# Nanobody edits against a methylated-DNA–[protein]-cysteine S-methyltransferase

The target was methylated-DNA–[protein]-cysteine S-methyltransferase from Bacillota, possibly a single domain of it.

Target sequence: MPKKCQMNKTIYYYQYPFPIGKIMIACKDQAIIYCGQPILLENGIYENTDCLKNIAKQIEEYFQKRRQSFDFHYIFLKGTAFQKKVWQAVMDIPYGQTRSYRDIAEKIGHPRAYRAVGSALRECPFSLLIPCHRVIGSSQKLGGYGKDIDVKIFLLQLEQADLVS

Starting nanobody, numbered sequentially: EVQLVESGGGLVQPGGSLRLSCAASGRTSGIWLIGWFRQAPGKGRELVASIISKDDSTYYPDSVEGRFTISRDNAKRMVYLQMNSLRAEDTAVYYCAAFGSDPGGKPSAYWGQGTQVTVSS

Here is the predicted structure of the unmutated complex.
């Protein structure tokens, strides 16, 4: 790796327009640490690095319907062990499919914890990259976007568009 | 119950321009986003322009940024795609699509029949 990867505490971030609005992506050590609505990052450097460009290109490909899954390195800077299990289980939901909150709770070995699954998804650190829109049955936030059922509806419809004759 | 009808496709030389139109009829309340998609032979549909109904915010992927412009005329219920500096790789069937909710709150996606654009010498 080039020497630029030695700065473990340096956070780079940039903002990108997408069909669902402006999305901020942040990275540290070539790993994504944030994806969602723009937030204030103290000590972050506003720069469109190659790491960020790669993720933004994948999101563009997703909206262009040329990509169904994302390939990225990430770090969960925050989150309990339970929350991280939820987020990782949700990453496994295939494009065009949905799961219930109960399905996720069962998958992670906590079958009665479906309310806590909902809480974990509201704290999701990587909008779009963790496909929270594919979990249905109650609150329909995309983490970091705030409330927007229209966004969830659009993403689900976009993924199903290949079924329109 | 929204119906979308595209028009304006045709044959054009590389470097040329073409304007596509999408006429909307029926109930358009509840539409959140309108987009233009294209599908080349053997490929899936890809988004090439979108506009959010609430505030007219637009989006273009890198492949068409600076060459394509989406716009609309709400009084006429029309959405347009101005395509400039056309290239052979822009050859595709272009579809207008509208996304949103019906009055009952159900998710709805509406698609037109498509219009062929061919860019050839």

All structures and binding effects here are model predictions, and experiments might show otherwise.

(1) The first design changed the binder's leucine 33 to glutamate, proline 107 to glutamine and serine 108 to histidine. It was predicted to perform far worse than the template (the best design so far, here the starting nanobody). In the template, Leu33 of CDR1 lay against the target's Pro19 and Phe154, while in CDR3 Pro107 met the target's Ile153 and Ser108 grazed its Gln157. The variant could not be placed reliably. A charge at a nonpolar contact may have been costly, but the edits were not tested separately.

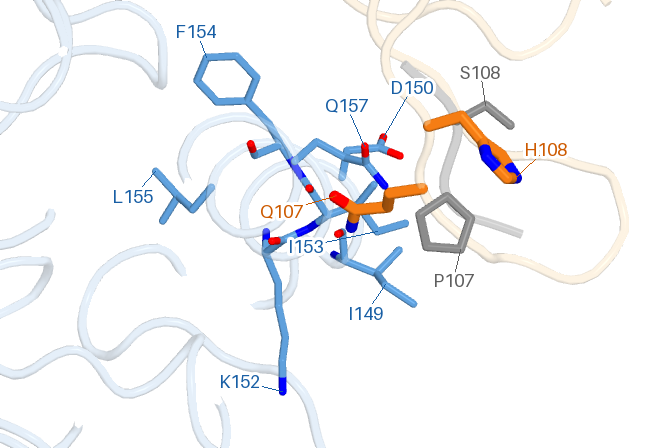
Proline 107 to glutamine and serine 108 to histidine, overlaid on the template's pose near the target's Ile153 and Gln157, with old side chains gray, new ones orange and target residues blue. The close-ups each come from a single predicted structure, whose polar contacts are dashed; the description keeps to bonds found in a majority of the models.

(2) The leucine 33 to threonine variant looked like a worse binder than the template in the model. No dependable pose was found. Threonine is shorter and more polar than leucine, and probably covered the target's Pro19 and Phe154 less well.

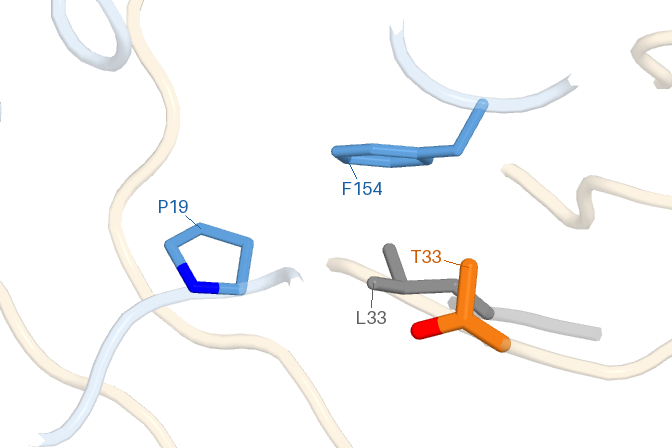
Leucine 33 to threonine, with the target's Pro19 and Phe154.

(3) Changing alanine 109 to isoleucine in CDR3 was predicted to make the binder inferior to the template. Ala109 had rested against Gln157 on a target helix, and the variant's position was uncertain. The larger, branched side chain may have crowded a close approach.

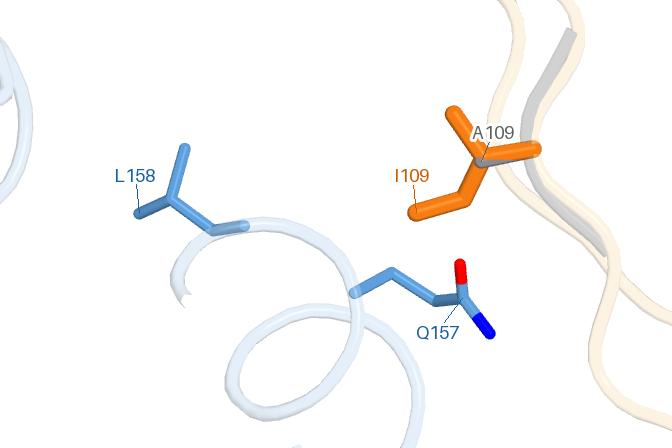
Alanine 109 to isoleucine, overlaid on the template's pose beside the target's Gln157 and Leu158.

(4) With serine 101 changed to arginine in CDR3, the computed interaction with the target was favoured. Ser101 had only brushed the target's Ile153. Arg101 lay against that residue and formed a salt bridge with the target's Asp150. Arginine's long aliphatic stem and charged tip appeared to suit a helix presenting nonpolar and acidic groups together. This design became the template.

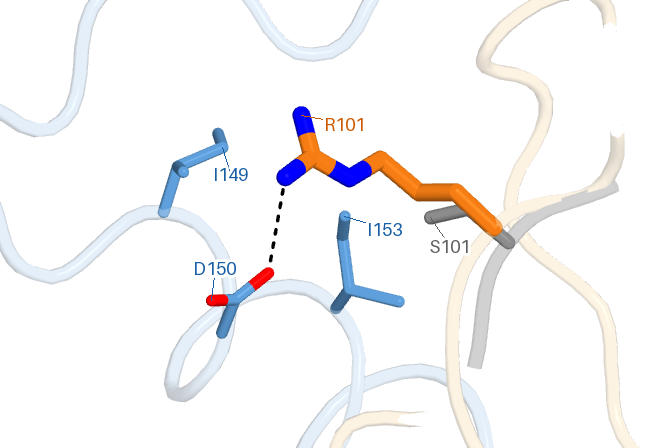
Serine 101 to arginine, with the target's Ile149, Asp150 and Ile153.

(5) Changing serine 53 to proline in CDR2 made the modelled interaction lose much strength against the template. Neither residue held a lasting contact with the target, so the contacts did not explain the loss. Proline restricts the backbone and may have altered the loop in this sequence.

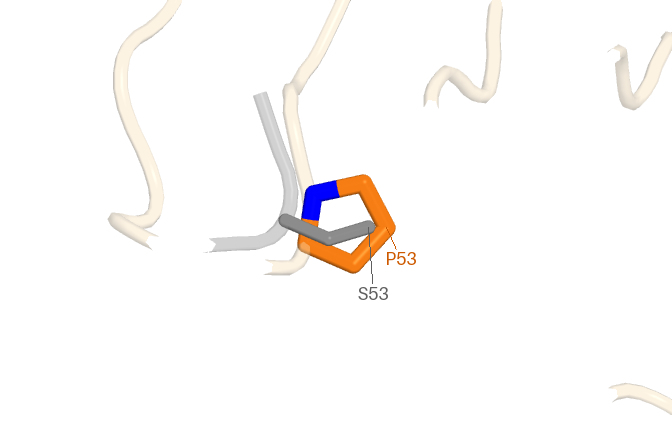
Serine 53 to proline, with no target residue close enough to draw.

(6) A design combining tryptophan 32 to leucine, serine 108 to threonine and alanine 109 to valine was predicted to perform far worse than the template. Trp32 of CDR1 had spread across the target's Ile20, Asp150, Val151 and Phe154, whereas Leu32 reached only Asp150 and Ile153. The binder's Thr108 still skimmed the target's Gln157, and Val109 kept alanine's contact with it. Losing the broad aromatic surface was a plausible cause, although either CDR3 edit could have contributed.

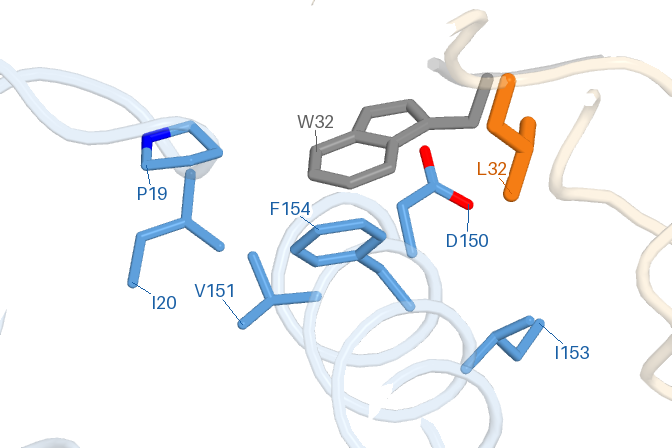
Tryptophan 32 to leucine, with target residues including Ile20, Asp150, Val151, Ile153 and Phe154.

(7) The variant with tyrosine 59 to alanine, phenylalanine 99 to valine and serine 108 to arginine looked like a far worse binder than the template in the prediction. Tyr59 of CDR2 had covered the target's Pro17, Phe18 and Pro19, where a strand gives way to a loop. Phe99 of CDR3 had met the target's Phe154 and Gln157, and Ser108 had been peripheral. No reliable complex emerged. Removing two rings probably weakened both patches, but the blame could not be divided among the edits.

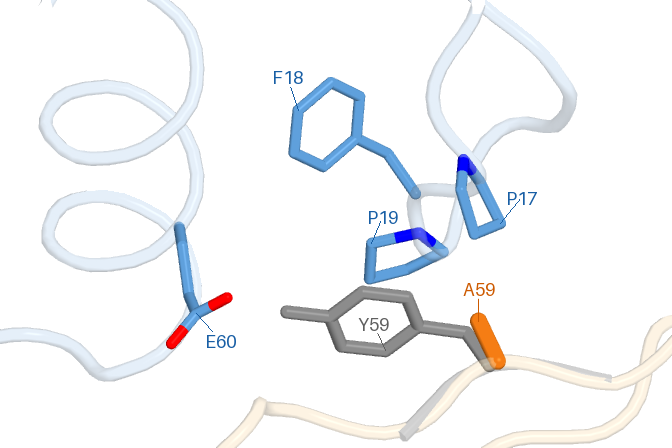
Tyrosine 59 to alanine, overlaid on the template's pose near the target's Pro17, Phe18, Pro19 and Glu60.

(8) Changing arginine 101 to threonine was predicted to leave the binder inferior to the template. The salt bridge to the target's Asp150 disappeared, and contact with its Ile153 became marginal. Threonine thus resembled the original serine, supporting the inference that length and positive charge helped in this template.

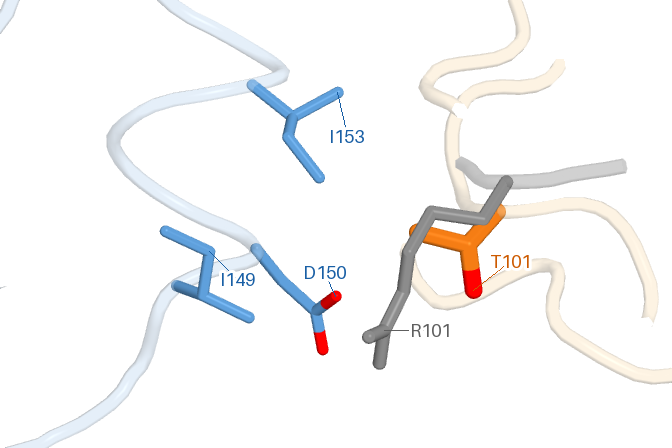
Arginine 101 to threonine, with the target's Ile149, Asp150 and Ile153.

(9) With lysine 54 changed to serine in CDR2, the computed interaction was essentially unaffected. Neither side chain engaged the target consistently, which probably explained why the charge was dispensable. The template kept Lys54.

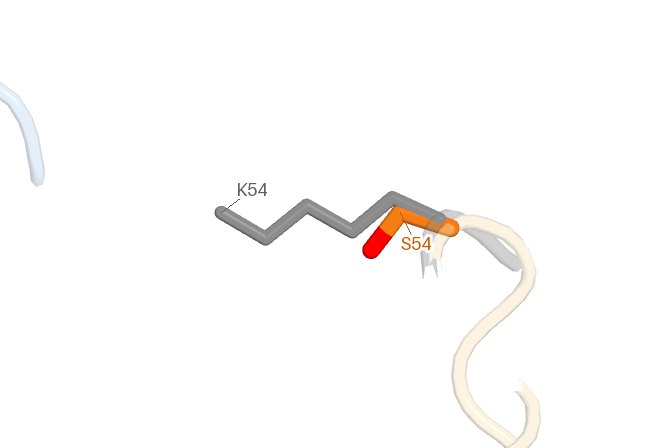
Lysine 54 to serine, with no target residue within drawing range.

(10) Together, serine 29 to phenylalanine, tryptophan 32 to phenylalanine and serine 108 to glycine gave a modelled interaction that gained strength over the template. Phe32 retained tryptophan's contacts with the target's Asp150, Val151 and Phe154 but not Ile20, which the binder's Ile52 now met. Position 29 in CDR1 remained clear of the target, and Gly108 lost serine's faint contact with the target's Gln157. The smaller ring may have let CDR1 and CDR2 share the nonpolar surface, though no edit could be credited alone. All three entered the template.

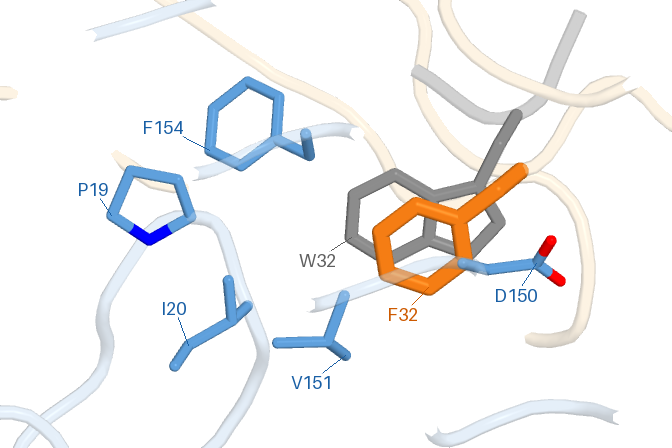
Tryptophan 32 to phenylalanine, with the target's Pro19, Ile20, Asp150, Val151 and Phe154.

(11) The tyrosine 59 to lysine variant was predicted to perform far worse than the template. It had no trustworthy pose. Although lysine might in principle pair with the target's nearby Glu60, a flexible, charged chain was probably a poor substitute for a flat ring over the target's Pro17, Phe18 and Pro19.

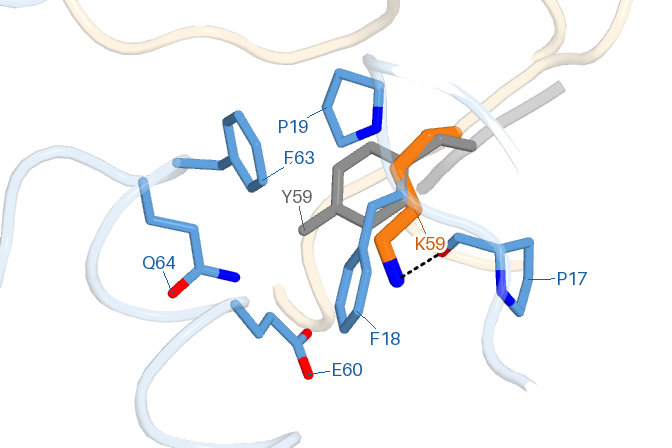
Tyrosine 59 to lysine, with target residues including Pro17, Phe18, Pro19 and Glu60.

(12) Serine 53 to proline, made this time in the current template, looked like a better binder in the model. Where serine had made no lasting contact, Pro53 rested against the target's Asp150. The binder's Leu33 also reached Asp150, and its Tyr59 gained packing and a hydrogen bond with the target's Glu60. Meanwhile, the binder's Phe32 lost its contacts with Asp150, Val151 and Phe154. The contrast with design 5 suggested that proline's effect depended on the intervening edits at positions 29, 32 and 108. Pro53 was carried forward into the template.

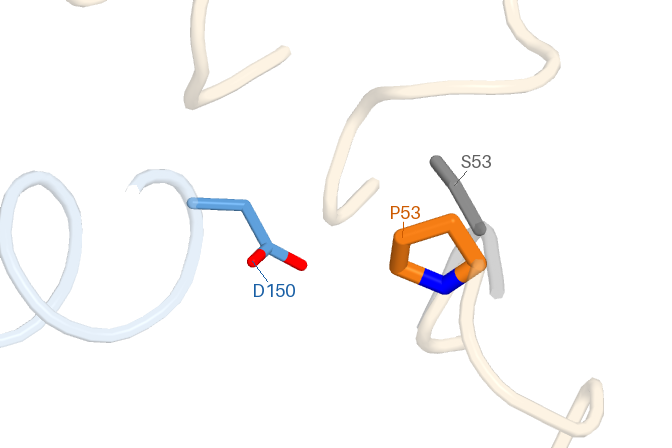
Serine 53 to proline beside the target's Asp150, with the old binder overlaid on the new pose.

(13) Changing leucine 33 to tyrosine, proline 107 to leucine and glycine 108 to serine was predicted to make the binder far inferior to the template. Leu33 had contacted the target's Asp150 and Phe154; Tyr33 kept Phe154, gave up Asp150, and both touched the target's Pro19 and hydrogen-bonded to its backbone. Pro107 had by now come to lie against the target's Leu142, and Leu107 added the target's Ile149 and Ile153, which Ser108, like glycine, only grazed at Ile153. Elsewhere, the binder lost the packing of Pro53 against Asp150 and of Tyr59 against Glu60. The bulkier residues may have gained local contacts at the expense of CDR2's fit, but their separate effects were unknown.

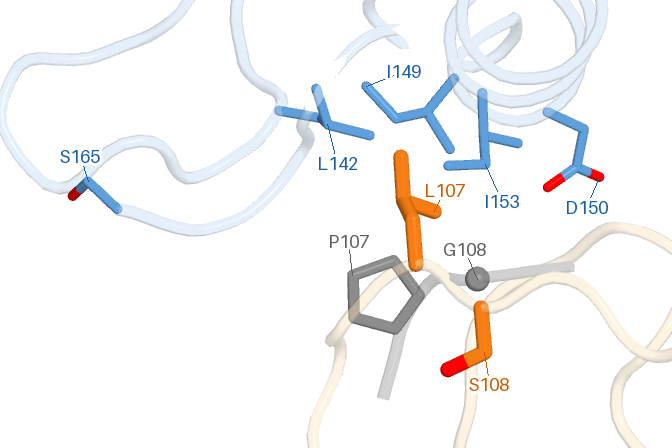
Proline 107 to leucine and glycine 108 to serine, with target residues including Leu142, Ile149 and Ile153.

(14) With tyrosine 59 changed to leucine, the computed interaction was strongly disfavoured. Tyr59 had covered the target's Pro17, Phe18 and Pro19 and hydrogen-bonded to its Glu60, whereas the variant could not be positioned with confidence. Taken with the lysine and alanine variants, this suggested that the site needed a ring, possibly with its hydroxyl, and that hydrophobicity alone was insufficient.

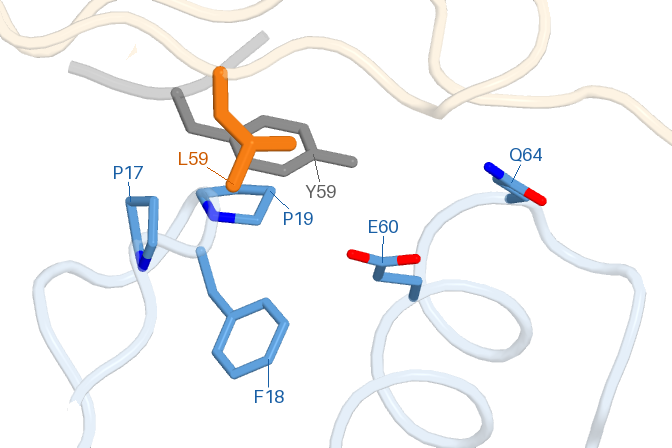
Tyrosine 59 to leucine, with the target's Pro17, Phe18, Pro19, Glu60 and Gln64.

(15) With proline 53 to alanine, threonine 58 to serine and glycine 100 to proline, the modelled interaction lost strength against the template. In CDR2, Ala53 lacked proline's contact with the target's Asp150, and Ser58 lacked threonine's light touch on its Pro17. In CDR3, Gly100 had skimmed the target's Asp150 and Ile153, whereas Pro100 met its Gln157. The binder shifted: Phe32 regained Asp150 and Phe154, Leu33 exchanged Asp150 for Pro19, and Tyr59 lost both its packing and its hydrogen bond with Glu60. This largely reversed the contact changes of design 12, consistent with a role for Pro53, although the other edits may have contributed.

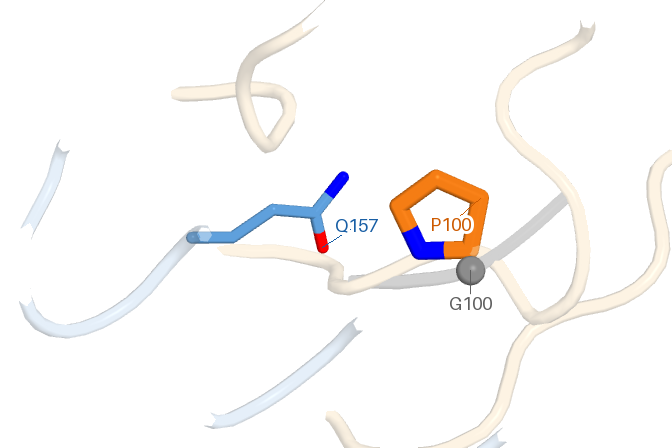
Glycine 100 to proline beside the target's Gln157, with the old binder overlaid on the new pose.

Design 12 was the best overall, with a confidently modelled interface and far better predicted binding than the starting nanobody. It carried serine 29 to phenylalanine, tryptophan 32 to phenylalanine, serine 53 to proline, serine 101 to arginine and serine 108 to glycine.

Final sequence: EVQLVESGGGLVQPGGSLRLSCAASGRTFGIFLIGWFRQAPGKGRELVASIIPKDDSTYYPDSVEGRFTISRDNAKRMVYLQMNSLRAEDTAVYYCAAFGRDPGGKPGAYWGQGTQVTVSS

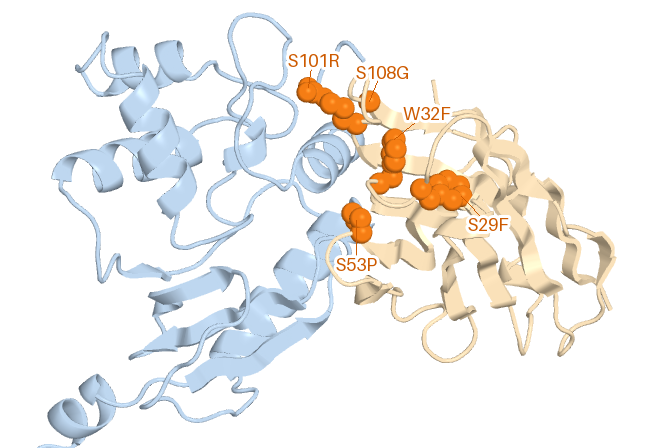
The final complex, with the target pale blue, the binder pale orange and side chains that differ from the start as orange spheres.

The predictions favoured a binder that covered two largely nonpolar target patches. At the first, Pro17 to Ile20, they favoured tyrosine at binder position 59, which also hydrogen-bonded to the target's Glu60, supported by the binder's Leu47 and Ile52. At the second, the helix from Asp150 to Gln157, they favoured leucine at binder position 33, an aromatic ring at 99 and a small residue at 109, with Pro107 beside the target's Leu142. The evidence for positions 99 and 107 came only from contacts and combined edits.

Proline at binder position 53 helped only after the edits at 29, 32 and 108. Arginine at 101 was preferred to short polar residues, although neither it nor Phe32 was among the final model's steady contacts. The predictions argued against replacing Tyr59 with a nonaromatic residue, putting a polar residue at 33, enlarging 109, or adding local contacts while giving up those made by CDR2.